# Fitting a nanobody to YtxJ

Our target is YtxJ, a redox-active protein of the bacillithiol system in Bacillaceae. The site spans helices, loops and a strand, offering aromatic side chains, acidic groups and exposed backbone.

Here is the target: MNKLESVDQLKNLYEQTSTYVLFKNSLTCPVSQEAYREMEKFVQAHPDVPLYYLNVQELREGSNDVAETFNIKHESPQAFVIADGNVTWNASHWNVTKKNVEKALAE

And here is our starting binder, a 117-residue nanobody: DVQLVESGGGVVQPGGSLRLSCVASGYTVSTYWSGWYRQAPGKEREKVAHILPSGRAFYADSAKGRFTISRDESKNTVYLQMNSLRPEDTAAYYCRANEPGTRTSYWGQGTLVTVSS

Computed backbone of the complex, before any changes:
């Protein structure tokens, strides 16, 4: 998984035209710990699909920028499938799973 | 129900300009992802530009510096201003809108742009 450490890194990511996964993680939430494990499993199974994550507590401005940029309410944990700048799927909490990301990518 | 209606296409000489309009109904243009695509004869449909709900715009390499996507919320309309038109810009142009966070897409019927000498 590729960690986003600045808002600038996040904004550069928005320019990407290929498909990627964006994951908002919370460092203090058991639901988010499980979601993090699910996303690690996804990356191991699908090394050709880039996954980027941020920790909400460490990059609050970036977390808010995602919600404003795409007009999607902030949640954590939360995952997005983004293709050509368009969010084609998002999910929160217990729905952030390897299986659900795989389904979203398959169309 | 969502509908998108394109207009503004026509025949222009190389170097000319056109402004395409996409009037939306059933949603507010600033709440959705909006994009312009084109399809030339014998080619696959390609994205030319898109505008995010935030208002940030992105362009294909073929369009950068020549085309501008914008929107007017009072008219619920998305625009594509096309300047310095070339024969290779000849295509049917389509407006697309996506509901954020879903796979739901809406397309207009298209407007024809012909750039010919």
């Amino acid at each position: 998984m590729n960690k986003l450490e600045s808002v600038d890194q996040l904004k550069n990511l928005y320019e990407q035209t290929s498909t990627y996964v964006l994951f908002k993680n919370s460092l203090t939430c058991p639901v988010s710990q499980e979601a993090y494990r699910e996303m690690e499993k996804f990356v191991q199974a699908h090394p050709d699909v880039p996954l980027y994550y941020l920790n909400v507590q460490e990059l609050r401005e970036g977390s808010n920028d995602v919600a404003e940029t795409f007009n999607i309410k902030h949640e954590s944990p939360q995952a997005f499938v983004i293709a050509d700048g368009n969010v084609t799927w998002n999910a929160s909490h217990w729905n952030v799973t390897k299986k659900n990301v795989e389904k979203a990518l398959a169309e | 129900d969502v509908q998108l209606v394109e207009s503004g296409g026509g025949v222009v000489q190389p170097g000319g300009s056109l402004r395409l309009s996409c009037v939306a109904s059933g949603y507010t243009v600033s709440t959705y992802w909006s994009g312009w695509y084109r399809q030339a004869p014998g080619k696959e449909r390609e994205k030319v530009a898109h505008i995010l709900p935030s208002g940030r715009a992105f362009y294909a390499d073929s369009a950068k510096g020549r085309f501008t996507i914008s929107r007017d919320e009072s008219k619920n309309t998305v625009y594509l201003q096309m300047n310095s038109l070339r024969p290779e810009d000849t295509a049917a142009y389509y407006c697309r809108a996506n509901e954020p966070g879903t796979r739901t897409s809406y397309w207009g019927q298209g407007t024809l742009v012909t750039v010919s000498s």

Numbering runs sequentially along each chain, with no antibody scheme. At the outset, the binder's CDR2 loop lies against target Y14, E15 and T69 through N71. CDR3 follows target N86 through T88, and framework K47 pairs with target D84.

Each variant is compared with the parent sequence, meaning the best design so far. All the structures and outcomes we discuss come from computation, and none has been measured.

## 1. E99→D

The E99→D variant is predicted to be a far weaker binder than the parent sequence. In CDR3, E99 only grazes target V87, yet shortening it by one carbon leaves no reliable binding pose. The contacts don't explain this.

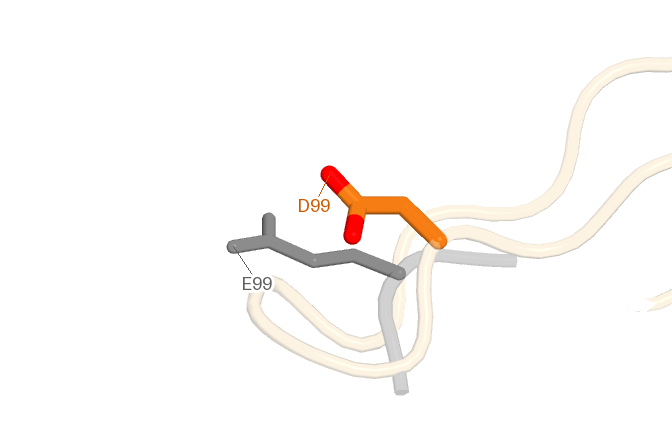
E99→D, with the old side chain gray and the new orange; target residues, blue in other close-ups, are too distant to draw. The close-ups each come from a single predicted structure, whose polar contacts are dashed; the description keeps to bonds found in a majority of the models.

## 2. G101→A

G101→A brings a large loss in predicted affinity. This CDR3 glycine makes a backbone hydrogen bond with target V87, and with alanine the binder cannot be confidently placed. Perhaps the close approach leaves no room for a methyl group.

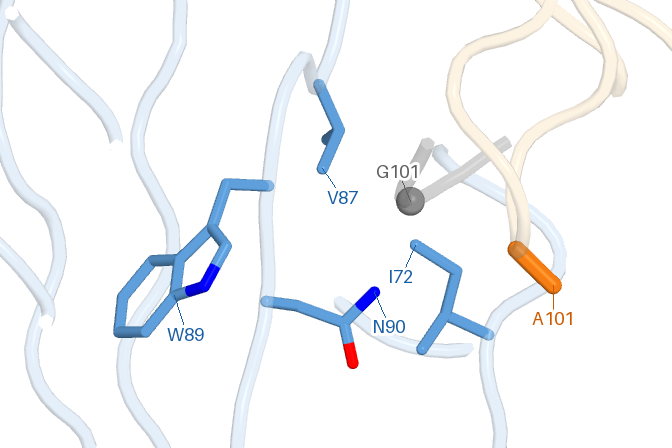
G101→A with target I72, V87, W89 and N90.

## 3. L52→F

Under L52→F, interaction with the target is expected to be favoured. Leucine at this CDR2 position rests on target F70, while phenylalanine also reaches Y14, T69 and G85. The broader ring plausibly fills this partly aromatic patch better. Meanwhile, binder F58 leaves target Y14, and binder R56 approaches target K11 despite their like charges. We carry F52 forward.

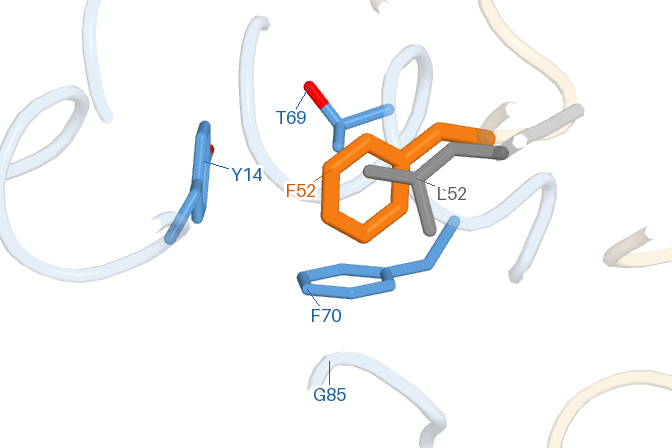
L52→F with target Y14, T69, F70 and G85.

## 4. F52→D

In this model, F52→D appears to leave the binder far worse at binding. We give up the ring that touches target Y14, T69, F70 and G85, and no convincing complex emerges. A small, charged group is probably costly to bury there.

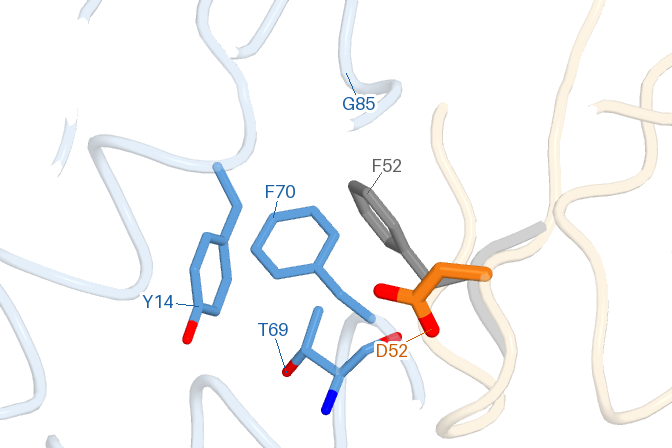
F52→D overlaid on the parent pose, with target Y14, T69, F70 and G85.

## 5. R56→G

With R56→G in place, predicted binding is about the same. This CDR2 arginine lies against target K11 and Y14 and forms a salt bridge with D65, whereas glycine makes no lasting contact. Binder F52 also loses target G85. Relief of repulsion from K11, plus a new hydrogen bond from binder Y37 to target D84, may compensate. We keep R56.

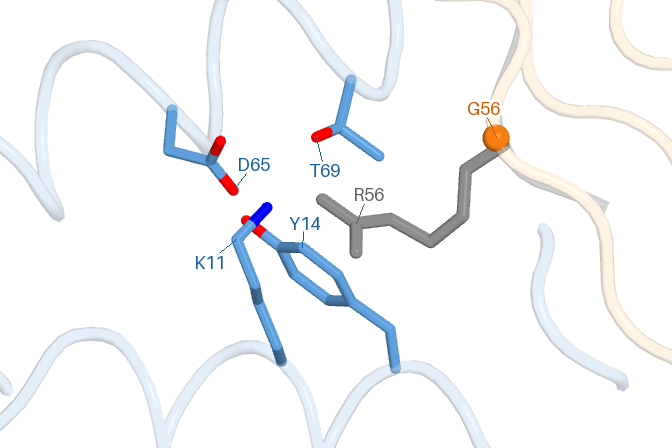
R56→G with target K11, Y14, D65 and T69.

## 6. F58→P

The F58→P variant is modelled as a weaker binder. Either residue at this CDR2 position touches target E15, and binder W33 even gains contact with target G85, so the contacts offer little explanation. Proline may strain the local backbone.

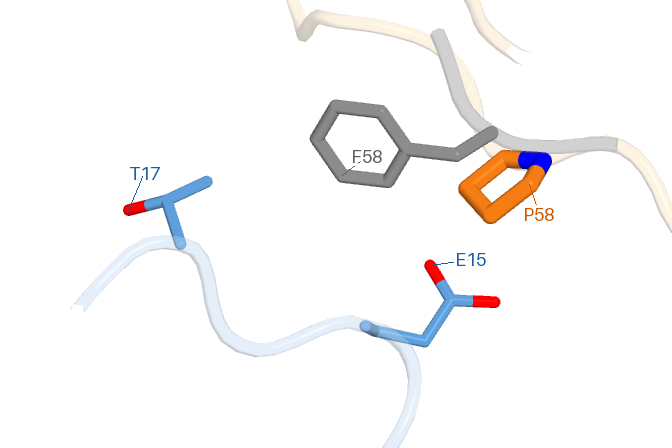
F58→P with target E15 and T17.

## 7. E99→D

E99→D, now alongside F52, again gives a large predicted affinity loss. Here E99 has no persistent target contact, yet aspartate leaves the pose uncertain. The longer glutamate might support the shape of CDR3 itself.

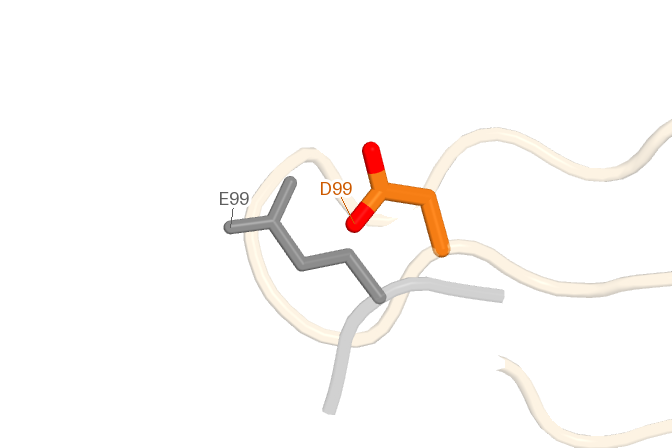
E99→D, with no target residue near enough to draw.

## 8. G101→I

Under G101→I, the computed interaction is strongly disfavoured. Glycine bonds to the backbone of target V87, but isoleucine yields no dependable pose. Its branched side chain probably crowds the meeting of the two backbones.

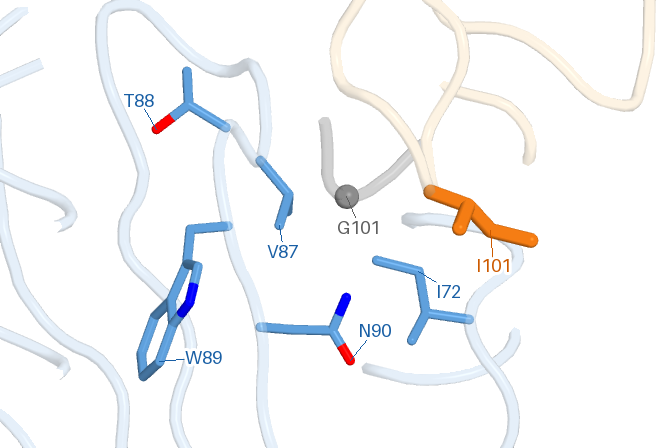
G101→I overlaid on the parent pose, with target I72 and V87 through N90.

## 9. G101→A

In this model, G101→A again leaves the binder far worse at binding. Even with F52 present, replacing the glycine that bonds to target V87 makes the complex uncertain. Better CDR2 packing apparently cannot make up for it.

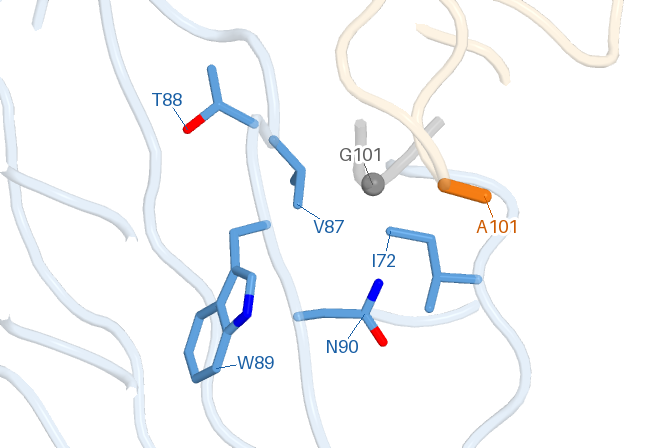
G101→A overlaid on the parent pose, with target I72 and V87 through N90.

## 10. T102→G

With T102→G in place, predicted binding is stronger than for the parent sequence. This CDR3 threonine only brushes target N86 through W89, and glycine brushes N86 through T88.

The gains lie elsewhere. Target D84 acquires a hydrogen bond from binder Y37 and a salt bridge from binder R96, while target G85 trades binder F52 for W33. Removing the branched side chain may let the interface settle differently. We carry G102 forward.

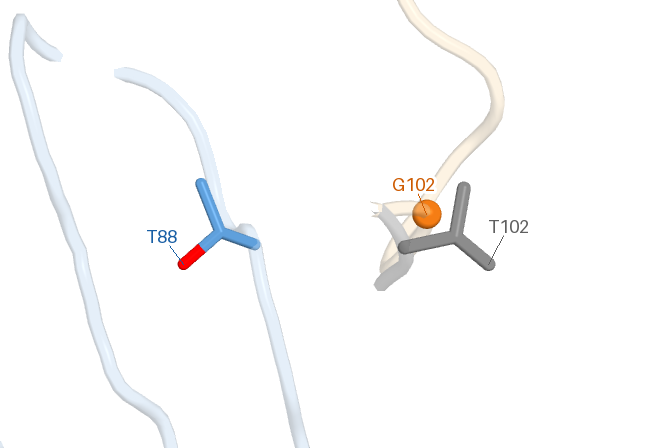
T102→G beside target T88.

## 11. S54→N/G102→S

The S54→N/G102→S variant is predicted to be a stronger binder. In CDR2, N54 keeps serine's contacts with target E68 and T69 and still hydrogen-bonds to T69, though no longer backbone to backbone.

In CDR3, S102 turns a glancing contact into a backbone hydrogen bond with target V87, and binder R103 gains contact with target T88. Closer pairing with the strand could explain the gain, but we cannot credit either edit alone. Both enter the parent sequence.

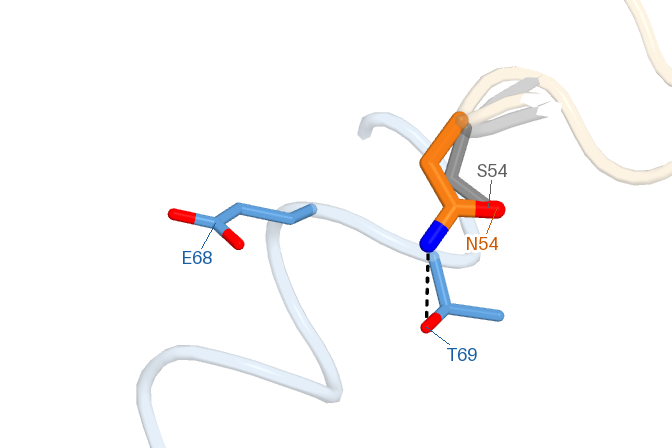
S54→N with target E68 and T69.

## 12. G101→L

G101→L produces a steep loss in predicted affinity. Binder G101 and S102 now both bond to the backbone of target V87, and leucine leaves no trustworthy pose. Branching farther out than isoleucine does not seem to help.

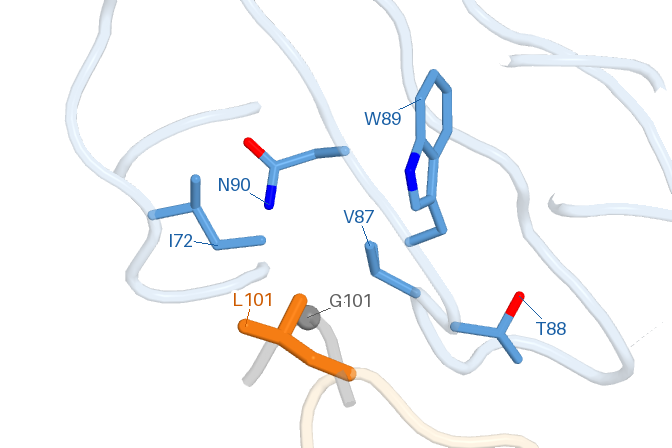
G101→L with target I72 and V87 through N90.

## 13. G101→W

Under G101→W, interaction is expected to be heavily disfavoured. Tryptophan replaces the glycine facing target V87, and again the binder cannot be reliably placed. Since small and large replacements fare alike, the loop may need glycine's compactness or its unusual backbone angles.

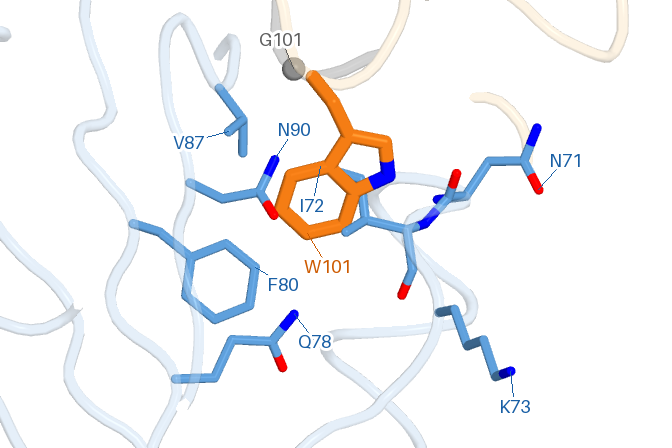
G101→W overlaid on the parent pose, with target residues including I72, F80, V87 and N90.

## 14. F58→W/R103→K

In this model, F58→W/R103→K leaves the binder no better or worse at binding. W58 retains contact with target E15 and T17 and adds a hydrogen bond to the E15 backbone. In CDR3, K103, like arginine, lies against target T88 and E107 and bonds to the A104 backbone. Conserving aromatic character and positive charge may explain the tie. We adopt neither edit.

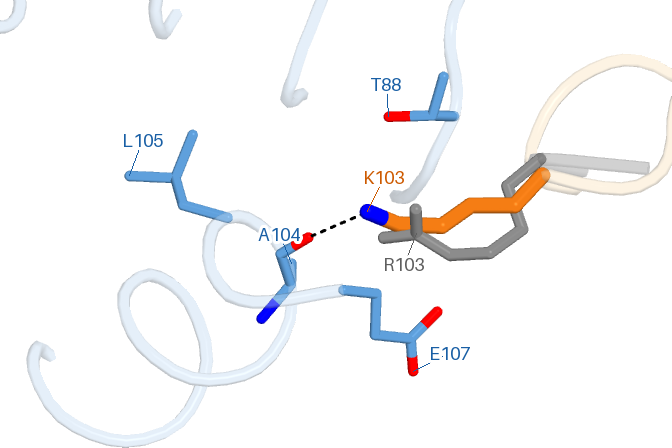
R103→K with target T88, A104, L105 and E107.

## 15. N54→K/R96→G

With N54→K/R96→G in place, modelled binding is far weaker, and no credible pose remains. We replace both the asparagine that bonds to target T69 and the CDR3 arginine that pairs with target D84. Either loss could matter, and this variant cannot separate them.

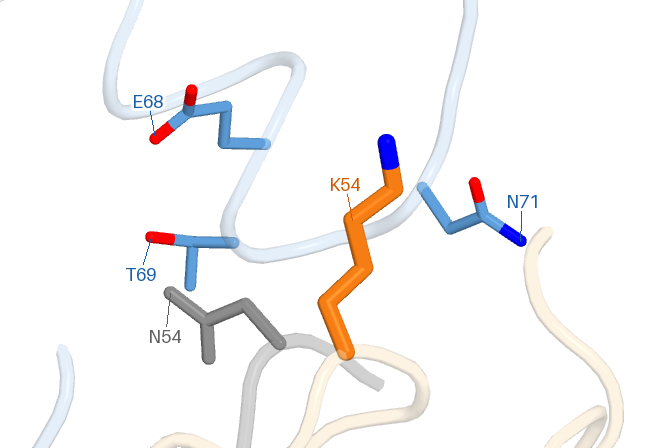
N54→K with target E68, T69 and N71.

## 16. F52→I

The F52→I variant is computed to be a much weaker binder. Phenylalanine sits against target Y14, T69 and F70, but isoleucine merely skims T69 and G85. Despite some new contacts elsewhere, CDR1 residues T31 and W33 lose their hydrogen bonds to target N71 and G85, respectively. Hydrophobicity alone seems insufficient without the right shape and reach.

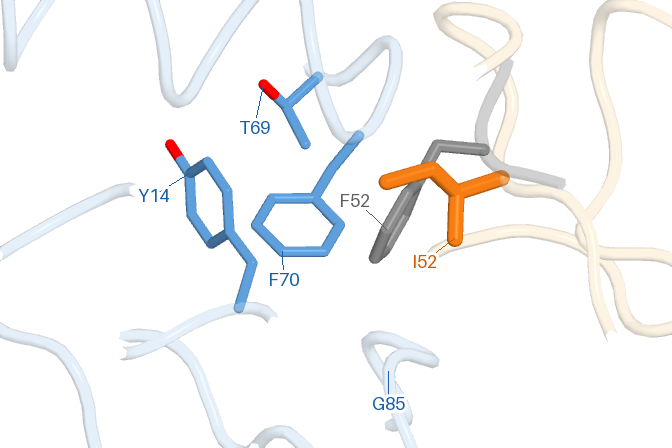
F52→I with target Y14, T69, F70 and G85.

## 17. N54→S/R56→Y

N54→S/R56→Y lowers predicted affinity. Serine still touches target T69, but loses the hydrogen bond and the contact with E68. Tyrosine bonds to target E15, giving up arginine's contacts with K11, Y14 and D65. The earlier tolerance of R56→G points toward position 54, although tyrosine could carry its own cost.

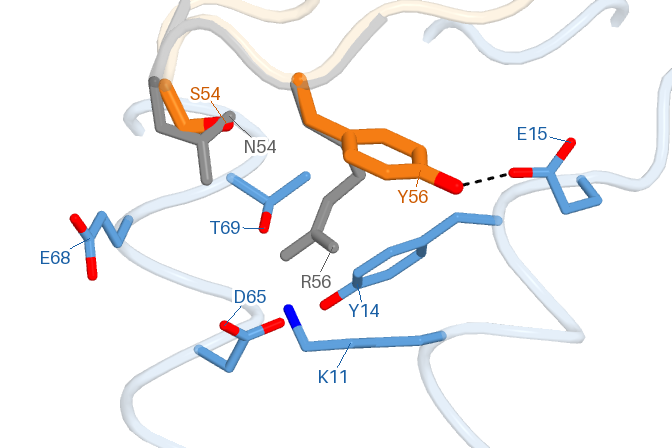
N54→S/R56→Y with target K11, Y14, E15, D65, E68 and T69.

## 18. P53→N

Under P53→N, the predicted interaction is strongly disfavoured. Asparagine keeps this CDR2 proline's contacts with target F70 and N71 and adds a backbone hydrogen bond to T69. The contacts don't account for the loss; proline's rigidity may hold the loop in shape.

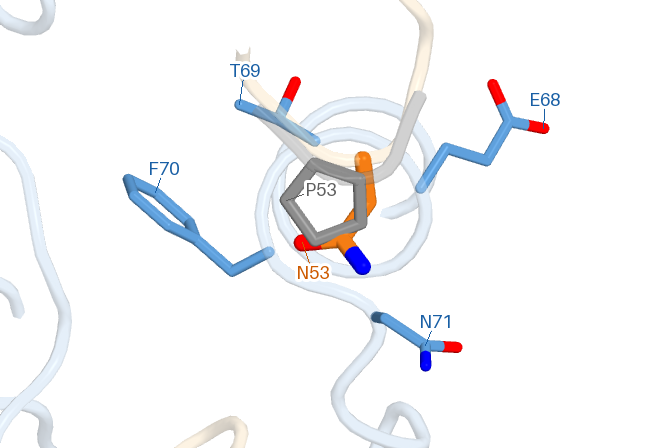
P53→N with target E68, T69, F70 and N71.

## What this target wants

Our best design is variant 11, which differs from the start by L52→F/S54→N/T102→S. It is predicted to bind far better than the start, with a confidently modelled interface.

Here is its sequence: DVQLVESGGGVVQPGGSLRLSCVASGYTVSTYWSGWYRQAPGKEREKVAHIFPNGRAFYADSAKGRFTISRDESKNTVYLQMNSLRPEDTAAYYCRANEPGSRTSYWGQGTLVTVSS

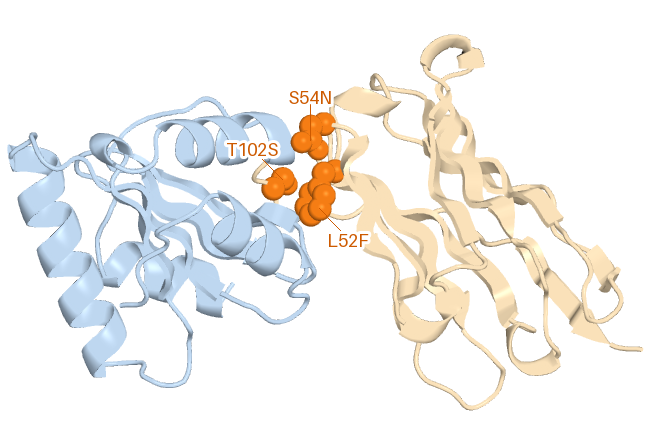
The final complex, with the target pale blue, the binder pale orange and side chains that differ from the start as orange spheres.

In CDR2, the predictions favour phenylalanine at 52 against target Y14, T69 and F70, followed by proline at 53. Asparagine at 54 appears to suit target E68 and T69, though that evidence comes from paired edits. Position 58 accommodates phenylalanine or, in one paired edit, tryptophan, while the side chain at 56 seems dispensable.

In CDR3, they favour glycine at 101 and a small residue at 102, bringing the backbone alongside target V87. Glutamate is preferred to aspartate at 99, and either arginine or lysine appears to serve at 103, near target E107. The best model also surrounds target D84 with hydrogen-bonding and positively charged partners: binder Y37, K47 and R96.

The predictions argue against adding a side chain at 101, placing aspartate or isoleucine at 52, or introducing asparagine at 53 or proline at 58. They also advise care with residues such as E99, which can matter greatly while hardly meeting the target.